# A helical minibinder against an Acetobacter transcriptional repressor

A phenylalanine projects from a helix of the target, a transcriptional repressor from Acetobacter, amid aliphatic side chains and charged groups. The binder facing it has 89 residues. Nothing here rests on binding measurements; every structure and effect is predicted.

Target sequence: MLACSERNCFSSVFKGIPSSMNLTARSIDILEDRCQQAGIKMTDVRRALLFGILESGANSTANDIWKTLKFLTENRRCPSQASVQRTLNLMVDRLILRRDVTPDRLWRYSIMPESQESFSIIFVNIETGQKISCNAPEVKIFLRRFTIEHGLKIQSVTFVVKSRERS

Starting binder: NLEKFLEIISEIIQKYKSKATKAVRKIFKKLKKAYDKSGGKITKEVKKLIRKFKRELFELLIKANKNTFRVYAELFSLVLNFEKLFFKQ

In silico complex, binder last:
Amino acid sequence: MLACSERNCFSSVFKGIPSSMNLTARSIDILEDRCQQAGIKMTDVRRALLFGILESGANSTANDIWKTLKFLTENRRCPSQASVQRTLNLMVDRLILRRDVTPDRLWRYSIMPESQESFSIIFVNIETGQKISCNAPEVKIFLRRFTIEHGLKIQSVTFVVKSRERS
Amino acid sequence: NLEKFLEIISEIIQKYKSKATKAVRKIFKKLKKAYDKSGGKITKEVKKLIRKFKRELFELLIKANKNTFRVYAELFSLVLNFEKLFFKQ
């Protein structure tokens, strides 16, 4: 198809602009959605951090990302280094980022590849037969972390439960 | 070059004029006037205005809703890329 598909990607229309820069808007949308699905509340500071992470590129240290944010904000309302570090830790815990150590003994952060795996979590009450779907992101993240660490792929998850005794 | 950069920015602002804020259009008009006054050269004043434009776009981008995000992201990306290519840091 001649013209339309290339025009939907704004980067291909503006020849002087690197493709990575024009993909930033789309990448931010995707990352923000991933963060929200992982249970991260998206504040202005955290959204700004996503831009800092993308602009810094793969294998960036916390200091690299913080310096990038200073550049992007022109030193206006730039998040503190502590706030940046705390948010990076959260994003690693929620599988948005991966953290590696390099020979220079610094933690380096990269965007975790998006998982295409989908699985359901169901609680089945053996007394009533009731089924409750669990969509809690914390539970899904814990299960993925454990299985990734052991080279496992989740097919499905069923918890068998009983009704709590009346309090 | 700066002339082509300004043409691209103008095209985006025109395409999304209902979503581009008065602040964005106002700063762009100042930038274009300074560029024309400089005879097409990247003076210190032009550089200062480009950085101001970048700063304002980033603040708008962070607070943008789904309807305006794309416009501000496109403009911001262009300004940032131009700064990287033509302003040695």

Binder helices 3 and 4 form the starting interface, with F58, L61, I62 and F69 gathered around that phenylalanine, target F51. Each mutant is compared with the template, the best design so far. Residues belong to the binder unless marked as the target's.

## 1. I12F and S77L

The predicted effect of I12F and S77L on binding is favorable. In helix 1, I12 only grazes target F10, whereas phenylalanine rests against it. In helix 4, S77 has no stable partner, but leucine reaches target loop residues L23 and T24. F58 loses target L72. Added nonpolar contact plausibly explains the gain, though neither swap is tested alone. This mutant becomes the template.

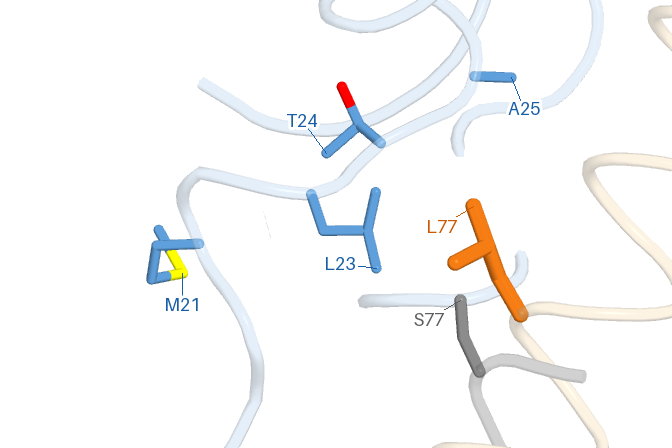
S77L beside target M21, L23, T24 and A25, with the old side chain gray, the new one orange and the target blue. Only one of the repeated predictions is pictured each time, with dashes for its possible hydrogen bonds; a bond that most other predictions lack is treated as absent in the text.

## 2. R51N and E74Q

Modelled with the target, the R51N/E74Q mutant seems a far weaker binder. In the template, R51 of helix 3 lies against target E74, while the binder's own E74, in helix 4, brushes target F10 and A25. Both swaps remove a charge, but the mutant cannot be placed reliably, so its contacts are unknown.

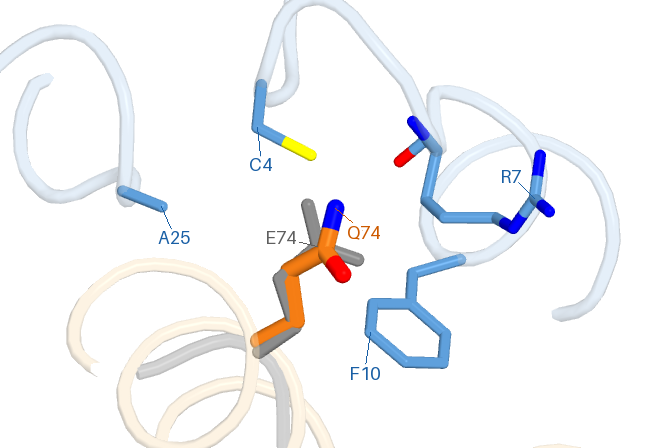
E74Q overlaid on the template's pose, near target C4, R7, F10 and A25.

## 3. R51N, K54V and R70Y

With R51N, K54V and R70Y, estimated affinity is far below the template's. Again no dependable pose emerges. In the template, K54 hydrogen-bonds to the backbone of target F71 and forms a salt bridge with target E74, while R70 pairs with target D29. Stripping positive charges from beside these carboxylates is a likely cause.

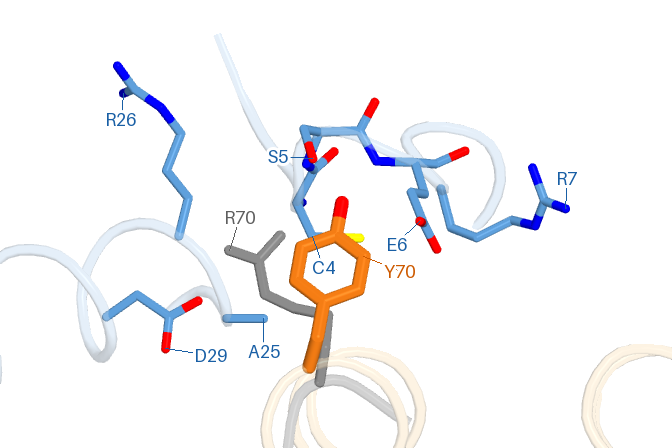
R70Y overlaid on the template's pose, with target residues including A25, R26 and D29.

## 4. E74K

After E74K, predicted affinity is lower. The glutamate's light touch on target F10 and A25 disappears, and lysine finds no lasting partner. Such marginal contacts hardly explain the loss.

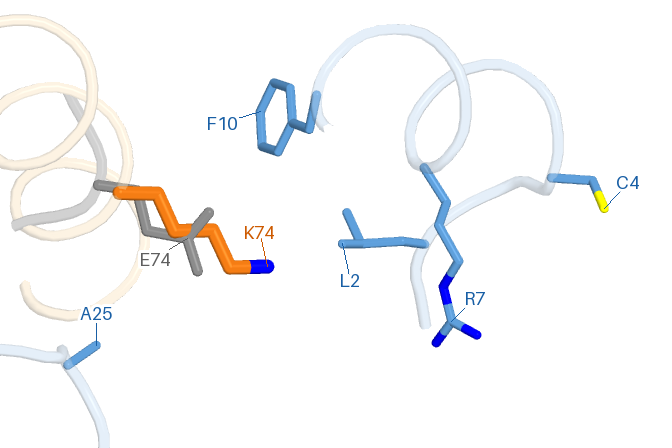
E74K near target L2, C4, R7, F10 and A25.

## 5. Y16E, F76Y and L85I

Per the model, Y16E, F76Y and L85I together probably lower affinity sharply. Loop position 16 has no steady target contact in either form. F76, in helix 4, packs against target F51 and L72; tyrosine keeps the former but meets the latter through a backbone hydrogen bond. Isoleucine at 85 retains target I17 and loses target P18. Poorer nonpolar packing may be responsible.

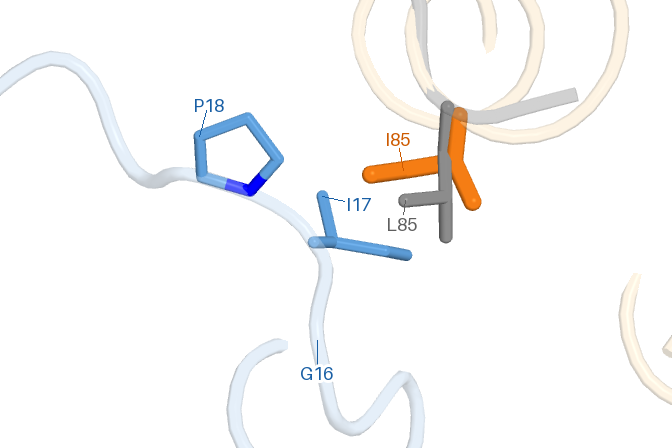
L85I beside target G16, I17 and P18.

## 6. I8V, F69R and E74V

The computed effect of I8V, F69R and E74V is unfavorable. Position 8 moves from target V13 to target I17, and V74 merely skims target N22. At 69, in helix 4, the ring's packing against target I28, D29 and F51 gives way to salt bridges with target D29 and E32. The whole pose shifts and L77 leaves target L23, making blame hard to assign.

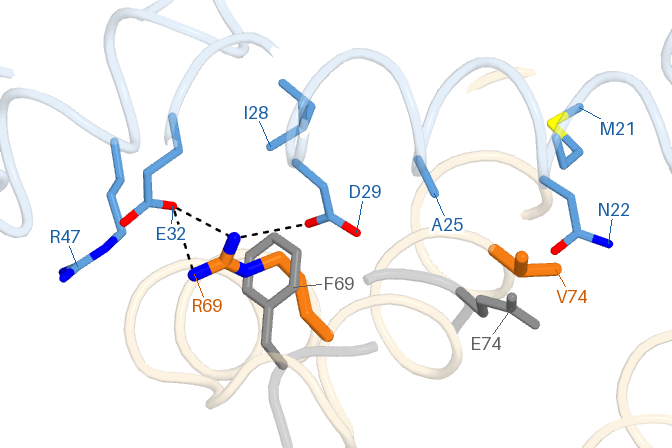
F69R and E74V, with target residues including N22, D29, E32 and R47.

## 7. F69L and L77M

The modelled F69L/L77M mutant appears to bind more weakly. Leucine at 69 keeps target I28 and D29 but misses target F51. Methionine at 77 trades target L23 and T24 for target M21. F58 regains target L72 and K66 pairs with target D33, apparently without making up the difference.

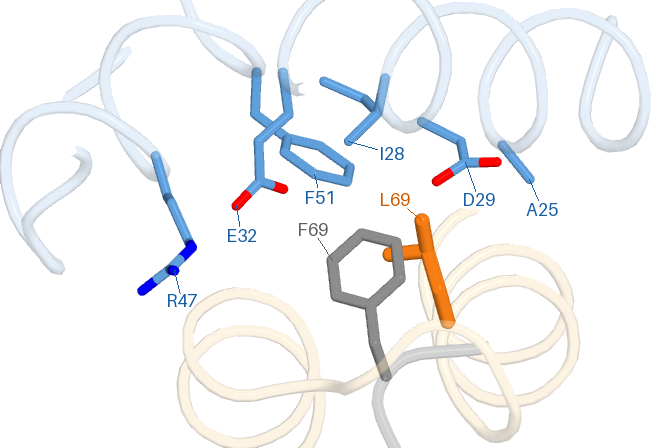
F69L among target A25, I28, D29, E32, R47 and F51.

## 8. R51E, F76L and L77A

Affinity with R51E, F76L and L77A is estimated to fall far short of the template's. The binder's placement is uncertain. In the template's geometry, R51E would put an acid against target E74, while the other swaps would shrink the side chains covering target F51, L72, L23 and T24. Any of these could contribute.

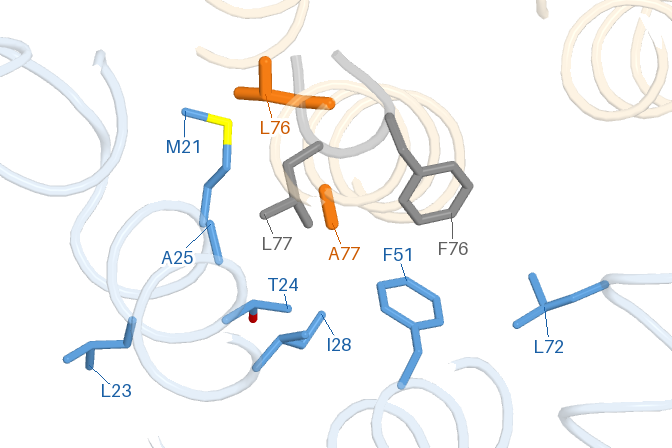
L77A and F76L, with target residues including L23, T24, F51 and L72.

## 9. K54R, R70H and N81D

After K54R, R70H and N81D, predicted affinity is about the same. Arginine at 54 preserves the salt bridge with target E74 and hydrogen-bonds to the backbone of target F71 and L72. Histidine at 70 holds target D29 by a hydrogen bond instead of a salt bridge. Position 81, formerly grazing target I17 and S20, pairs with target R7. Gains and losses may cancel, and the template stays.

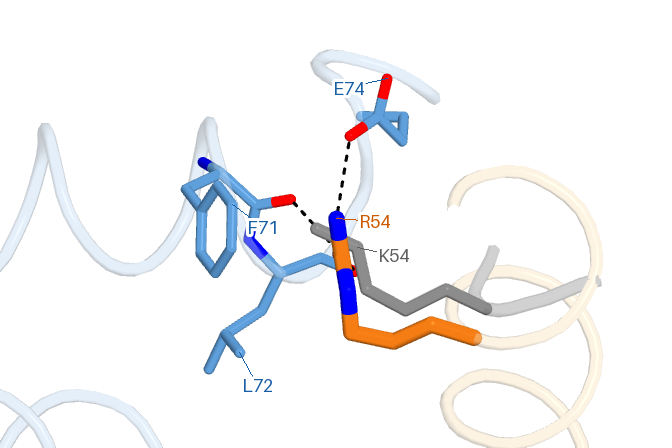
K54R beside target F71, L72 and E74.

## 10. R51K and F76G

The model suggests that R51K and F76G greatly reduce affinity. No reliable complex is obtained. Lysine conserves the charge beside target E74, whereas glycine deletes the ring against target F51 and L72 and tends to destabilize helices. F76G is thus the likelier culprit, although position 51 may need arginine specifically.

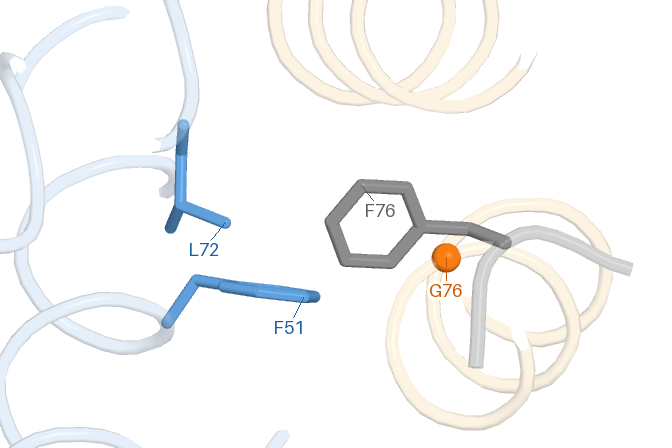
F76G beside target F51 and L72.

## 11. F69W

F69W has essentially no predicted effect on binding. Tryptophan still lies against target I28 and D29 but loses target F51, and A73 parts from target A25. The ring's contact with target F51 therefore seems dispensable. The template is unchanged.

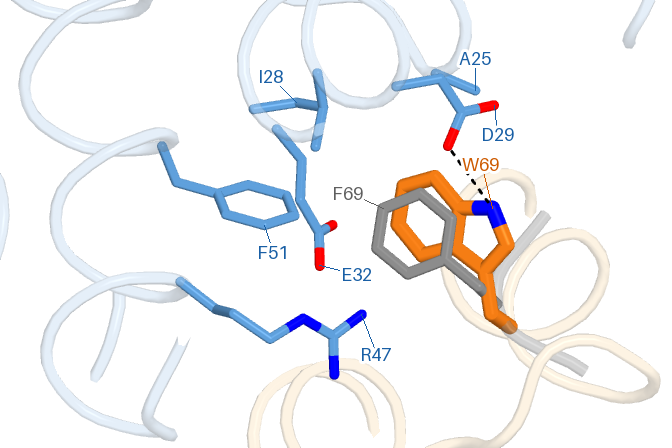
F69W among target A25, I28, D29, E32, R47 and F51.

## 12. E56A and F76L

In the model, the E56A/F76L mutant looks a much weaker binder. Its pose is unresolved. E56, in helix 3, only brushes target R76 in the template, so suspicion falls on the ring lost from target F51 and L72. Every mutant replacing F76 fares far worse, though each carries other swaps.

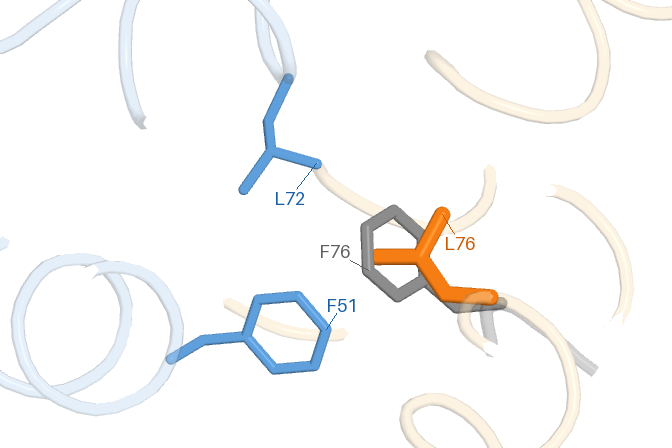
F76L beside target F51 and L72.

## 13. F69R

With F69R alone, estimated affinity exceeds the template's. Arginine gives up the ring's packing and forms salt bridges with target D29 and E32, despite the nearby positive charge of target R47. F58 regains target L72, while A64 loses a backbone hydrogen bond to target R47. This acidic helix face seems to suit a cation better than leucine or tryptophan. The loss in mutant 6 thus probably involves I8V or E74V. F69R joins the template.

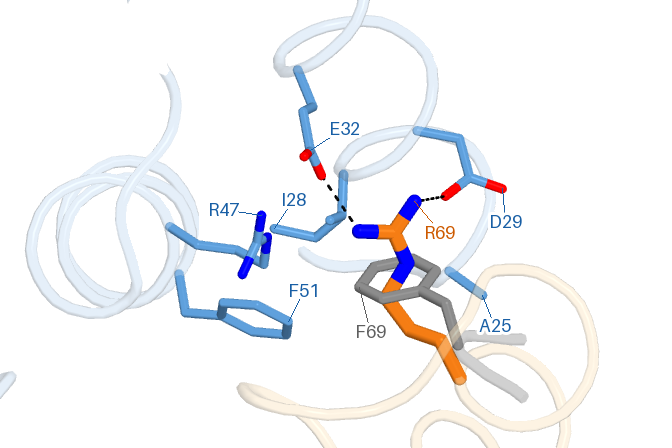
F69R among target A25, I28, D29, E32, R47 and F51.

## 14. K4N, A73S and K88L

After K4N, A73S and K88L, computed affinity is higher. Position 4 makes no steady target contact before or after, and serine at 73 sits against target A25 as alanine does. In the terminal loop, leucine replaces an unengaged lysine and settles on target F71. Elsewhere, R55 gains target T73 and E59 loses its salt bridge with target R76. Covering the aromatic ring is the most evident explanation, but K88L is not isolated. All three swaps are kept.

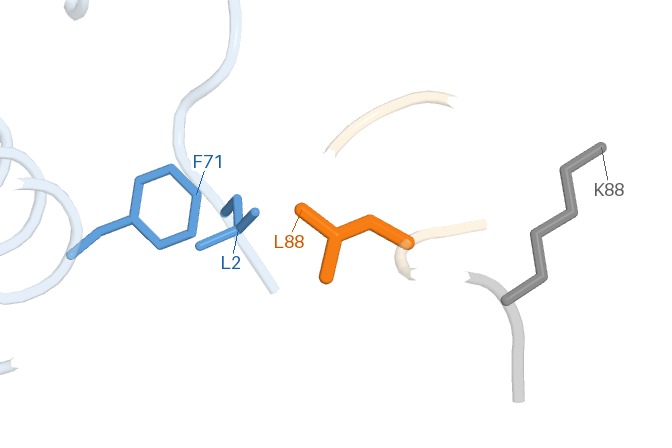
K88L with target L2 and F71, the old binder overlaid on the new pose.

## 15. I27S and E59L

Per the model, I27S and E59L probably lower affinity steeply. Leucine at 59, in helix 3, forfeits the glutamate's salt bridge with target R77. E56 also loses target R76, and I62 loses target F51. Position 27, in helix 2, has no steady target contact either way, though serine could loosen the binder's fold.

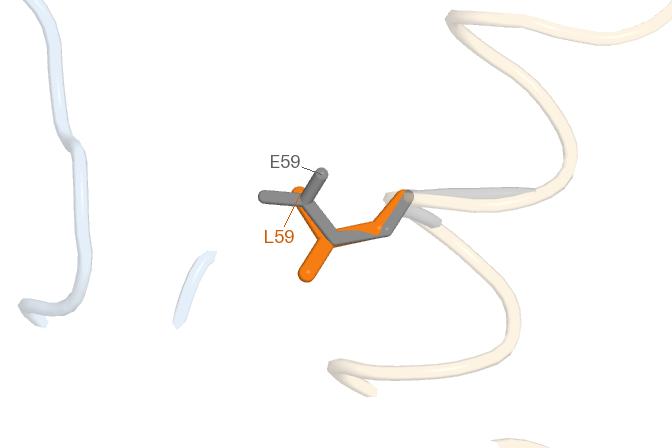
E59L, with the old binder overlaid on the new pose and no target residue near enough to draw.

## What the target wants

The best design is mutant 14, carrying K4N, I12F, F69R, A73S, S77L and K88L. It is predicted to bind far better than the starting design, with a confidently modelled interface.

Final binder: NLENFLEIISEFIQKYKSKATKAVRKIFKKLKKAYDKSGGKITKEVKKLIRKFKRELFELLIKANKNTRRVYSELFLLVLNFEKLFFLQ

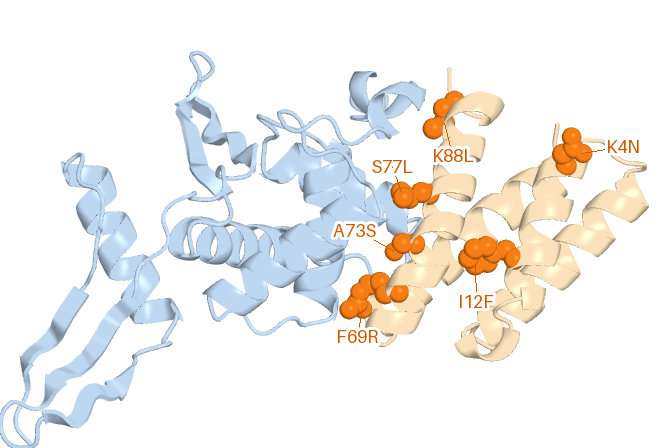
The final complex, with the target pale blue, the binder pale orange and side chains that differ from the start as orange spheres.

The predictions favor a nonpolar center. F58, L61 and I62 surround target F51; F76 and L80 cover target L72; and leucines at 77 and 88 reach target L23 and F71, respectively.

Around that center they favor complementary charges. R51 and K54 face target E74, while K66, R69 and R70 meet target D33, E32 and D29, respectively. K84 pairs with target E55, and E56 and E59 with target R76 and R77.

They argue against lysine at 74 and, with the caution due to combined swaps, against replacing F76, R51 or E59 or giving up leucine at 77.